# Antibody Fv mutations against a carboxymuconolactone decarboxylase family protein

Target, a carboxymuconolactone decarboxylase family protein from Hyphomicrobiales: MSDADDRQARGRRTLSEYHGRPGEEVIERLGRISPDFARQLVDYCFGDVYCRPGLDRRSRQVATIAALAALGNAEGQLKWHVRGGLNIGLSREEIVEILMQMAIYGGFPAAVRALIAAQEVFDEIDIGGEEAARQDDA

Starting Fv, with its heavy chain (HC) and light chain (LC) each numbered sequentially: VH: QVQLQQSGPELVKPGASVKISCKASGYTFTSRSISWVKQRPGEGPEWIGRIHLKKGKTSSTGKFKDKATLTADKSSNTAYIHLSSLTSEDSAVYFCARPHNVGGLKYWGQGTTLTVSS VL: DIQMTQSPASLSASVGEAVTITCRLSENVGFALAWYQQKQGKSPQLLVYRASLASEGVPSRFSGSGSGTQFSLKINSLQPEDFGTYYCQHYYKGPWTFGGGTKLEIK

Predicted starting complex, target first:
Amino acid sequence: MSDADDRQARGRRTLSEYHGRPGEEVIERLGRISPDFARQLVDYCFGDVYCRPGLDRRSRQVATIAALAALGNAEGQLKWHVRGGLNIGLSREEIVEILMQMAIYGGFPAAVRALIAAQEVFDEIDIGGEEAARQDDA
Amino acid sequence: QVQLQQSGPELVKPGASVKISCKASGYTFTSRSISWVKQRPGEGPEWIGRIHLKKGKTSSTGKFKDKATLTADKSSNTAYIHLSSLTSEDSAVYFCARPHNVGGLKYWGQGTTLTVSS
Amino acid sequence: DIQMTQSPASLSASVGEAVTITCRLSENVGFALAWYQQKQGKSPQLLVYRASLASEGVPSRFSGSGSGTQFSLKINSLQPEDFGTYYCQHYYKGPWTFGGGTKLEIK
Repeated sequence: MSDADDRQARGRRTLSEYHGRPGEEVIERLGRISPDFARQLVDYCFGDVYCRPGLDRRSRQVATIAALAALGNAEGQLKWHVRGGLNIGLSREEIVEILMQMAIYGGFPAAVRALIAAQEVFDEIDIGGEEAARQDDA
Repeated sequence: QVQLQQSGPELVKPGASVKISCKASGYTFTSRSISWVKQRPGEGPEWIGRIHLKKGKTSSTGKFKDKATLTADKSSNTAYIHLSSLTSEDSAVYFCARPHNVGGLKYWGQGTTLTVSS
Repeated sequence: DIQMTQSPASLSASVGEAVTITCRLSENVGFALAWYQQKQGKSPQLLVYRASLASEGVPSRFSGSGSGTQFSLKINSLQPEDFGTYYCQHYYKGPWTFGGGTKLEIK
């Protein structure tokens, strides 16, 4: 199997593990806008960076959720990765702790927005299970 | 610790109605949905539906749409299933259950046996 | 509705053996699949969620695998307490459904 084939296969599997069918459908929709960009996103983020052995998946999701919360302007991506964190085994309580900590570094407005966004994800899961993610994606 | 405590067994006649309760403790009641599951003797579980406690929304399998009504009382941390127009087909154990963080029903009530007989 | 076919419907095995139970679905559910153990007269107990993640307190001899439309639960080195009925269940889109069950009996 070529290195390019391995990268793509790895990226698609990683995406599916983090985001399931709803995540695959978001990437398909992005692919209708730009096939090259959708592939680059999957290959680079989920095939390359997320699969590097130097940091485990839980720790990577903690870092990702923290970064998006502290940025304060990436709410769609934050919600996507909150869901991804749950799908790989983070608890709702762990996610709330990560977001509360970001009041220190992103300020209370960013932390409050992030906590509300996370609660929306929890509510979506409780209402529609995995399917509900399709309605509010990036 | 999360607990779901259901009301006791029910023996009822055909055509009657029954209301089964599920009292939750050990967590914030509105933070998760409550599902209801039917299991007849010798058969596998059958998902009836769920209630989203924060927003009060329900969803259910079409088979149970006219049979079961799901409600909750936030002040007593109790979910209810109301079963109407009972027949012998409704004789079963009924469980309430609460999901894990993302899915899968982690916490289950002890079950309530409903017997519908003349 | 998503149809779920569980196999085998029953099997007999000895303590110490390994067994595998499969669940085949009519639609792709990604990883939205759970496995339960149920003892006679008791509530189901969650073993696995997200196809492969163990619920808290579940012994490591239980492992789930698969994605999409085909999933497996493997039990390594069976213990006396493992005999009972096992169910798969998807939670992708409504209505959620359970498999028909696999009764695991002592040989």

All structures and binding outcomes here are computer predictions, not measurements.

## CDR-L1, CDR-L2 and CDR-H3

Trial 1 introduced LC A32R, replacing an alanine that rested against target E130. In a word, the predicted effect was damaging, and severely so. The variant could not be placed on the target with confidence. Although arginine complements glutamate in charge, the site may have had room only for a small side chain. The starting sequence remained the working design.

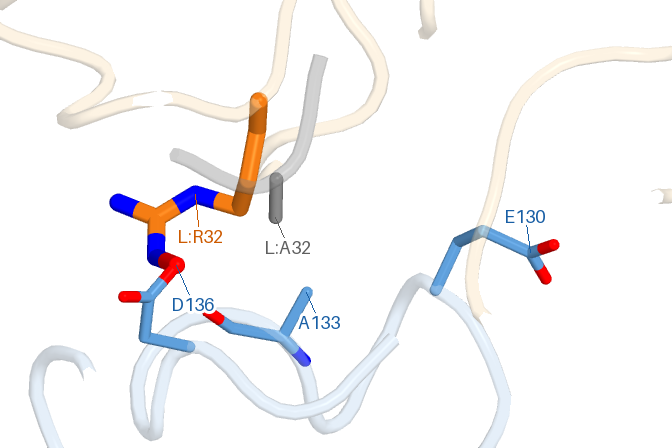
LC A32R near target E130, A133 and D136, with the old side chain in gray, the new one in orange and target residues in blue. Throughout, dashed lines are the polar contacts of just the one model drawn; the description keeps to bonds found in a majority of the models.

Trial 2 tested LC R50N. The arginine formed a salt bridge with target E130, lay against N87, and hydrogen-bonded to the backbones of E17 and N87. The modelled interaction with the target suffered, and the mutation was dropped. Asparagine kept only the bond to N87, and the pose shifted. It probably lacked the reach and charge to tie these separate target segments together.

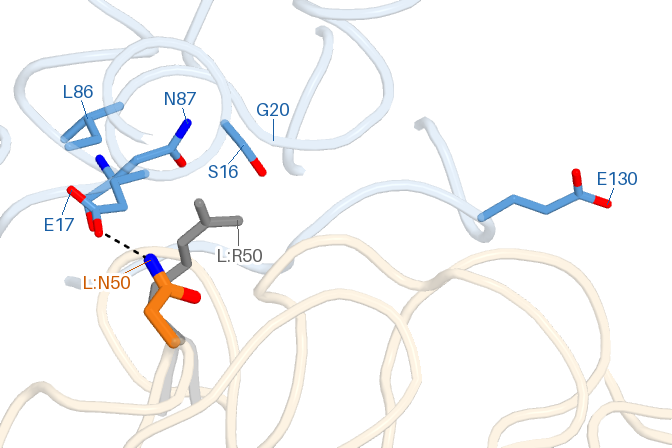
LC R50N with target S16, E17, G20, L86, N87 and E130.

Trial 3 made HC N101S, where asparagine packed against target S91 and R92 and hydrogen-bonded to R92 through its own backbone. On evaluation, the mutation was predicted to hurt binding and was not kept. Serine preserved the backbone bond but lost the packing, suggesting that the larger side chain contributed by covering this surface.

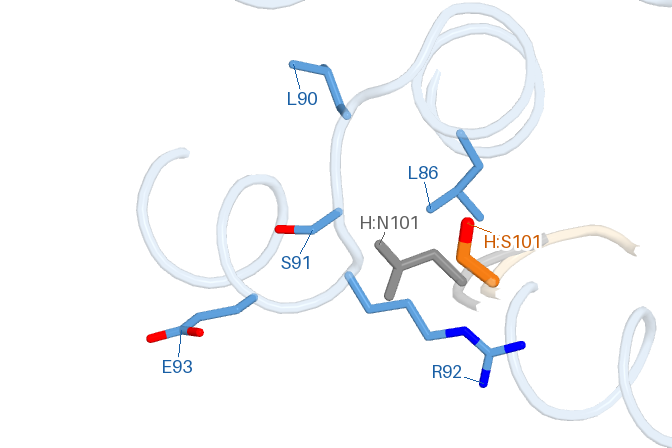
HC N101S with target L86, L90, S91, R92 and E93.

Trial 4 examined LC L53Y, at a leucine in nonpolar contact with target I88. The prediction was, in short, much worse, and leucine stayed. No reliable pose emerged, so the cause was uncertain, but the longer, rigid tyrosine may not have fitted where leucine did.

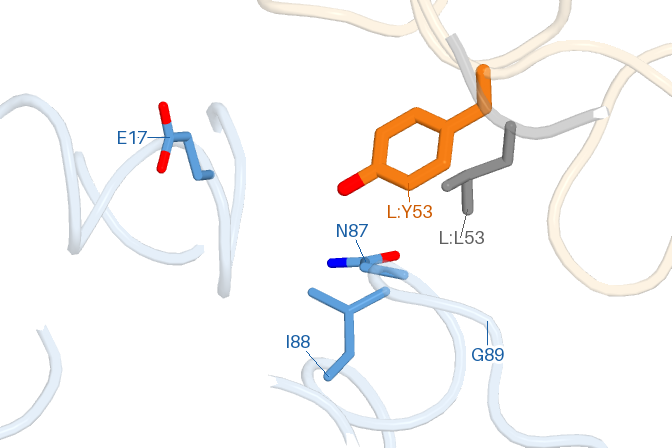
LC L53Y with target E17, N87, I88 and G89.

## CDR-L3

Trial 5 introduced LC K93H, at a lysine with no consistent target contact. The computed interaction suffered, leaving the working design unchanged. Histidine did touch target E131, so the contacts did not explain the decline. Removing a positive charge near an acidic stretch of the target was one possible cause.

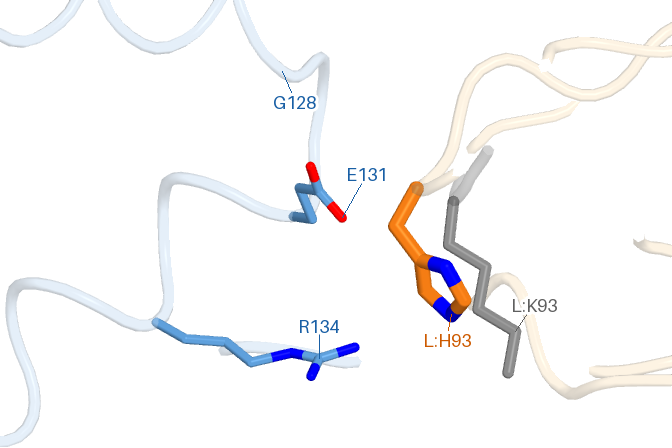
LC K93H with target G128, E131 and R134.

Trial 6 tested LC Y92W, where tyrosine lay against target R21 and P22. This mutation neither helped nor hurt predicted binding appreciably and was not adopted. Tryptophan kept both contacts and also reached E130 and E131. Either aromatic ring appeared adequate, and the broader footprint brought no evident benefit.

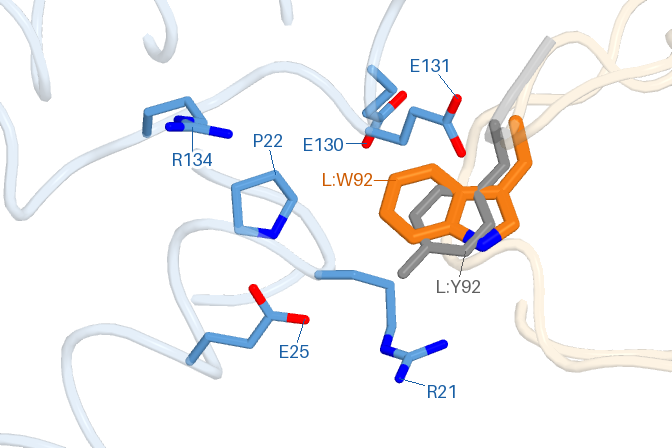
LC Y92W with target R21, P22, E25, E130, E131 and R134.

## CDR-H1 and CDR-H2

Trial 7 made HC K54R, at a lysine that formed a salt bridge with target D123. The predicted result was, in a word, better, and the mutation entered the working design. Arginine retained the bridge and packed against both Q119 and D123, while LC W96 gained contact with target G129. The broad guanidinium group probably covered more of the target helix without sacrificing the charge pair.

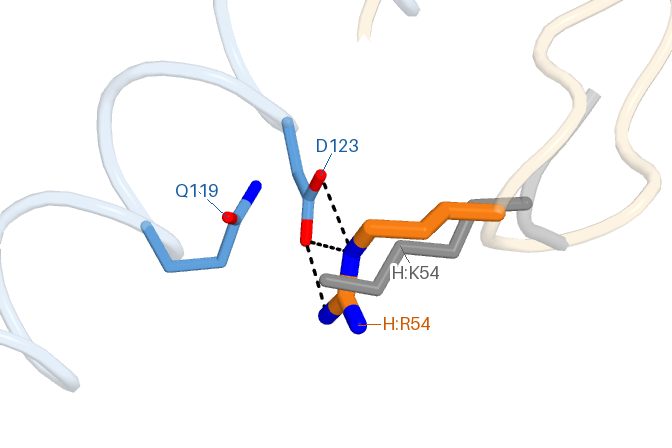
HC K54R with target Q119 and D123.

Trial 8 examined HC S33R, replacing a serine that only grazed target D126. The modelled interaction suffered, so serine was retained. Arginine packed against D126 and hydrogen-bonded to the backbones of I125 and D126, gains that did not account for the outcome. The cost of confining a large, charged side chain may have outweighed them.

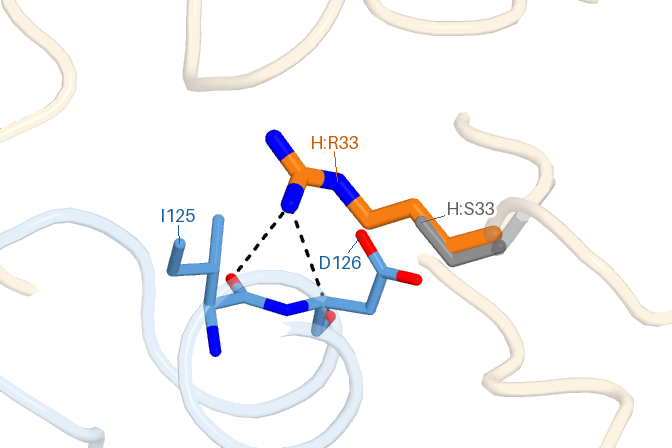
HC S33R with target I125 and D126.

Trial 9 introduced HC K55S, where lysine lay across target D123 and I127. Evaluation predicted neither help nor harm to binding, and the working design kept lysine. Serine made no lasting target contact, and LC W96 lost its contact with target G129. These contacts apparently contributed little at this stage.

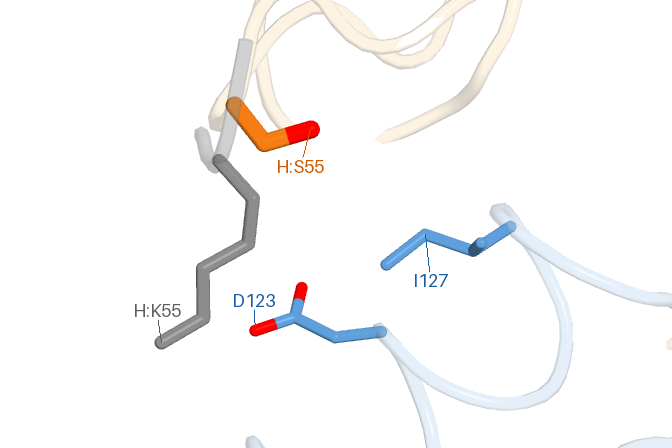
HC K55S with target D123 and I127.

Trial 10 tested HC R50F. This arginine packed against target I127 and hydrogen-bonded to the backbones of D126 and I127. In brief, predicted binding was better, and the mutation joined HC K54R in the working design. Phenylalanine gave up the hydrogen bonds but stayed against I127. Elsewhere, HC R32 gained packing and a salt bridge with target D126, the LC N28 backbone bonded to target R21, and HC H52 lost contact with target D123. A nonpolar ring probably suited the isoleucine better than a charged group, although the neighboring adjustments may also have contributed.

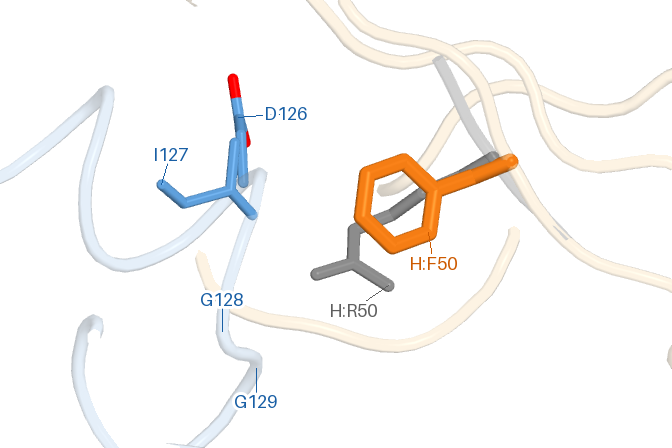
HC R50F with target D126, I127, G128 and G129.

Trial 11 made HC S59H, at a serine with no persistent target contact. The computed interaction was essentially unaffected, and the mutation was not carried forward. Histidine also failed to engage the target, consistent with a position outside the binding surface.

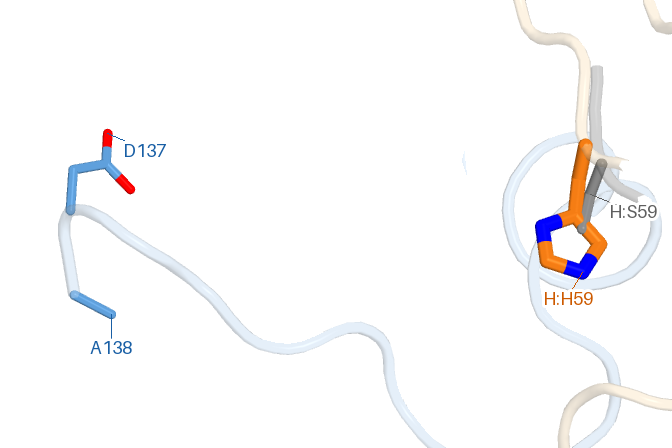
HC S59H with target D137 and A138.

## CDR-L1, CDR-H2 and CDR-L3

Trial 12 examined LC F31N, where phenylalanine sat against target S16 and E17. The mutation hurt predicted binding and was discarded. Asparagine merely brushed S16, E17 and E130. The bond from LC N28 to target R21 and the contact of LC W96 with target G129 also disappeared. The ring's flat face likely covered this helix in a way that a small amide could not.

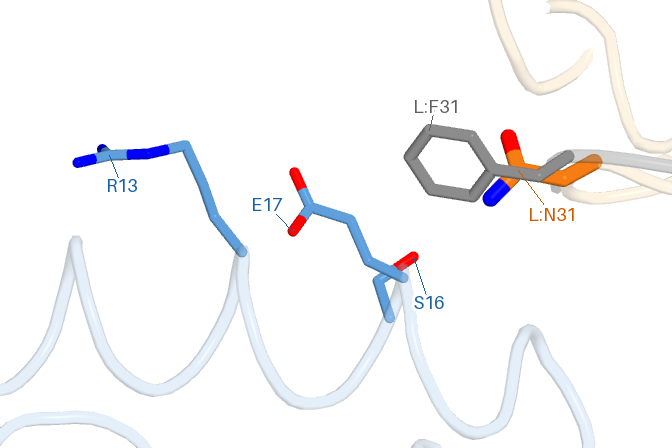
LC F31N with target R13, S16 and E17.

Trial 13 introduced HC H52S, at a histidine that contacted target D126 and I127. Put in a word, the prediction was worse, so histidine remained. Serine scarcely reached I127. Although HC S33 gained a hydrogen bond to the target D126 backbone, HC R32 lost its packing and salt bridge with D126, and HC K55 lost contact with target I127. The imidazole ring may have both filled space and held its neighbors in position.

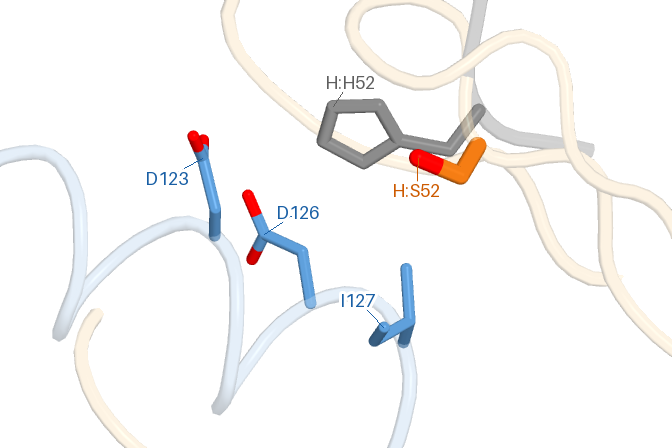
HC H52S with target D123, D126 and I127.

Trial 14 tested LC Y91W, at a tyrosine whose backbone hydrogen-bonded to the backbone of target E130. The modelled interaction benefited, and the mutation was adopted. Tryptophan made the same bond and no new target contact. However, HC V102 now reached target I125, and LC W96 reached target I127 and G128. HC R32 and H52 stopped packing against target D126, and LC R50 lost its bond to the target N87 backbone. The effect was therefore probably indirect, with the larger ring adjusting how nearby loops met the target.

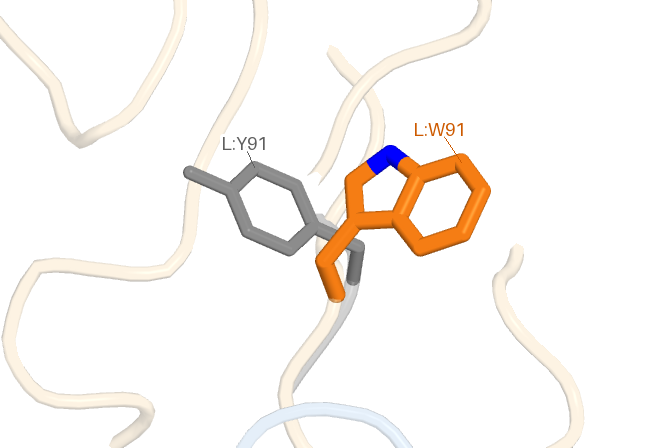
LC Y91W, with no target residue close enough to be drawn.

## The interface as a whole

The best design carried HC R50F, HC K54R and LC Y91W. It was predicted to bind far better than the starting Fv, with a confidently modelled interface.

Its sequence: VH: QVQLQQSGPELVKPGASVKISCKASGYTFTSRSISWVKQRPGEGPEWIGFIHLRKGKTSSTGKFKDKATLTADKSSNTAYIHLSSLTSEDSAVYFCARPHNVGGLKYWGQGTTLTVSS VL: DIQMTQSPASLSASVGEAVTITCRLSENVGFALAWYQQKQGKSPQLLVYRASLASEGVPSRFSGSGSGTQFSLKINSLQPEDFGTYYCQHWYKGPWTFGGGTKLEIK

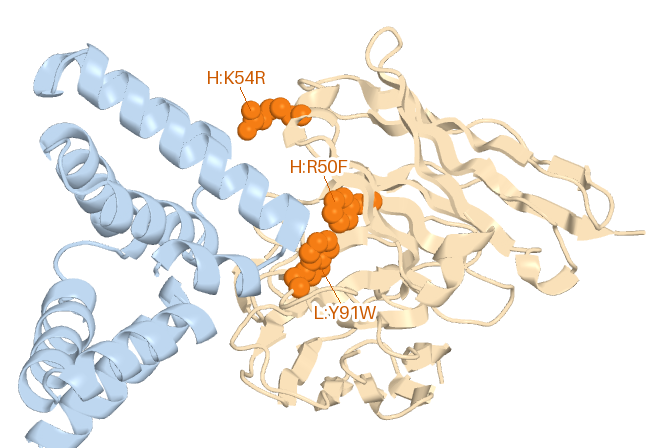
The final complex, with the target in pale blue, the binder in pale orange and the side chains that differ from the start as orange spheres.

The predictions favored surrounding target I127 with rings, including phenylalanine at HC 50 and histidine at HC 52. Tryptophan at LC 91 appeared to encourage further packing there by LC W96. Acidic target residues were well served by arginine at HC 54, facing D123, and at LC 50, facing E130, while HC R32 paired with D126. Across the rest of the surface, the preferred side chains were phenylalanine at LC 31 against target S16 and E17, leucine at LC 53 against I88, and asparagine at HC 101 against S91 and R92. LC 92 accepted tyrosine or tryptophan, LC 93 did better with lysine than histidine, and HC 55 and 59 tolerated the substitutions tried.

The predictions argued most strongly against the bulkier replacements tried at LC 32 and LC 53. They also disfavored shrinking LC F31, LC R50, HC H52 or HC N101. A nearby acidic target residue was not reason enough to add arginine, as LC 32 and HC 33 showed, and extra contacts alone did not ensure stronger predicted binding.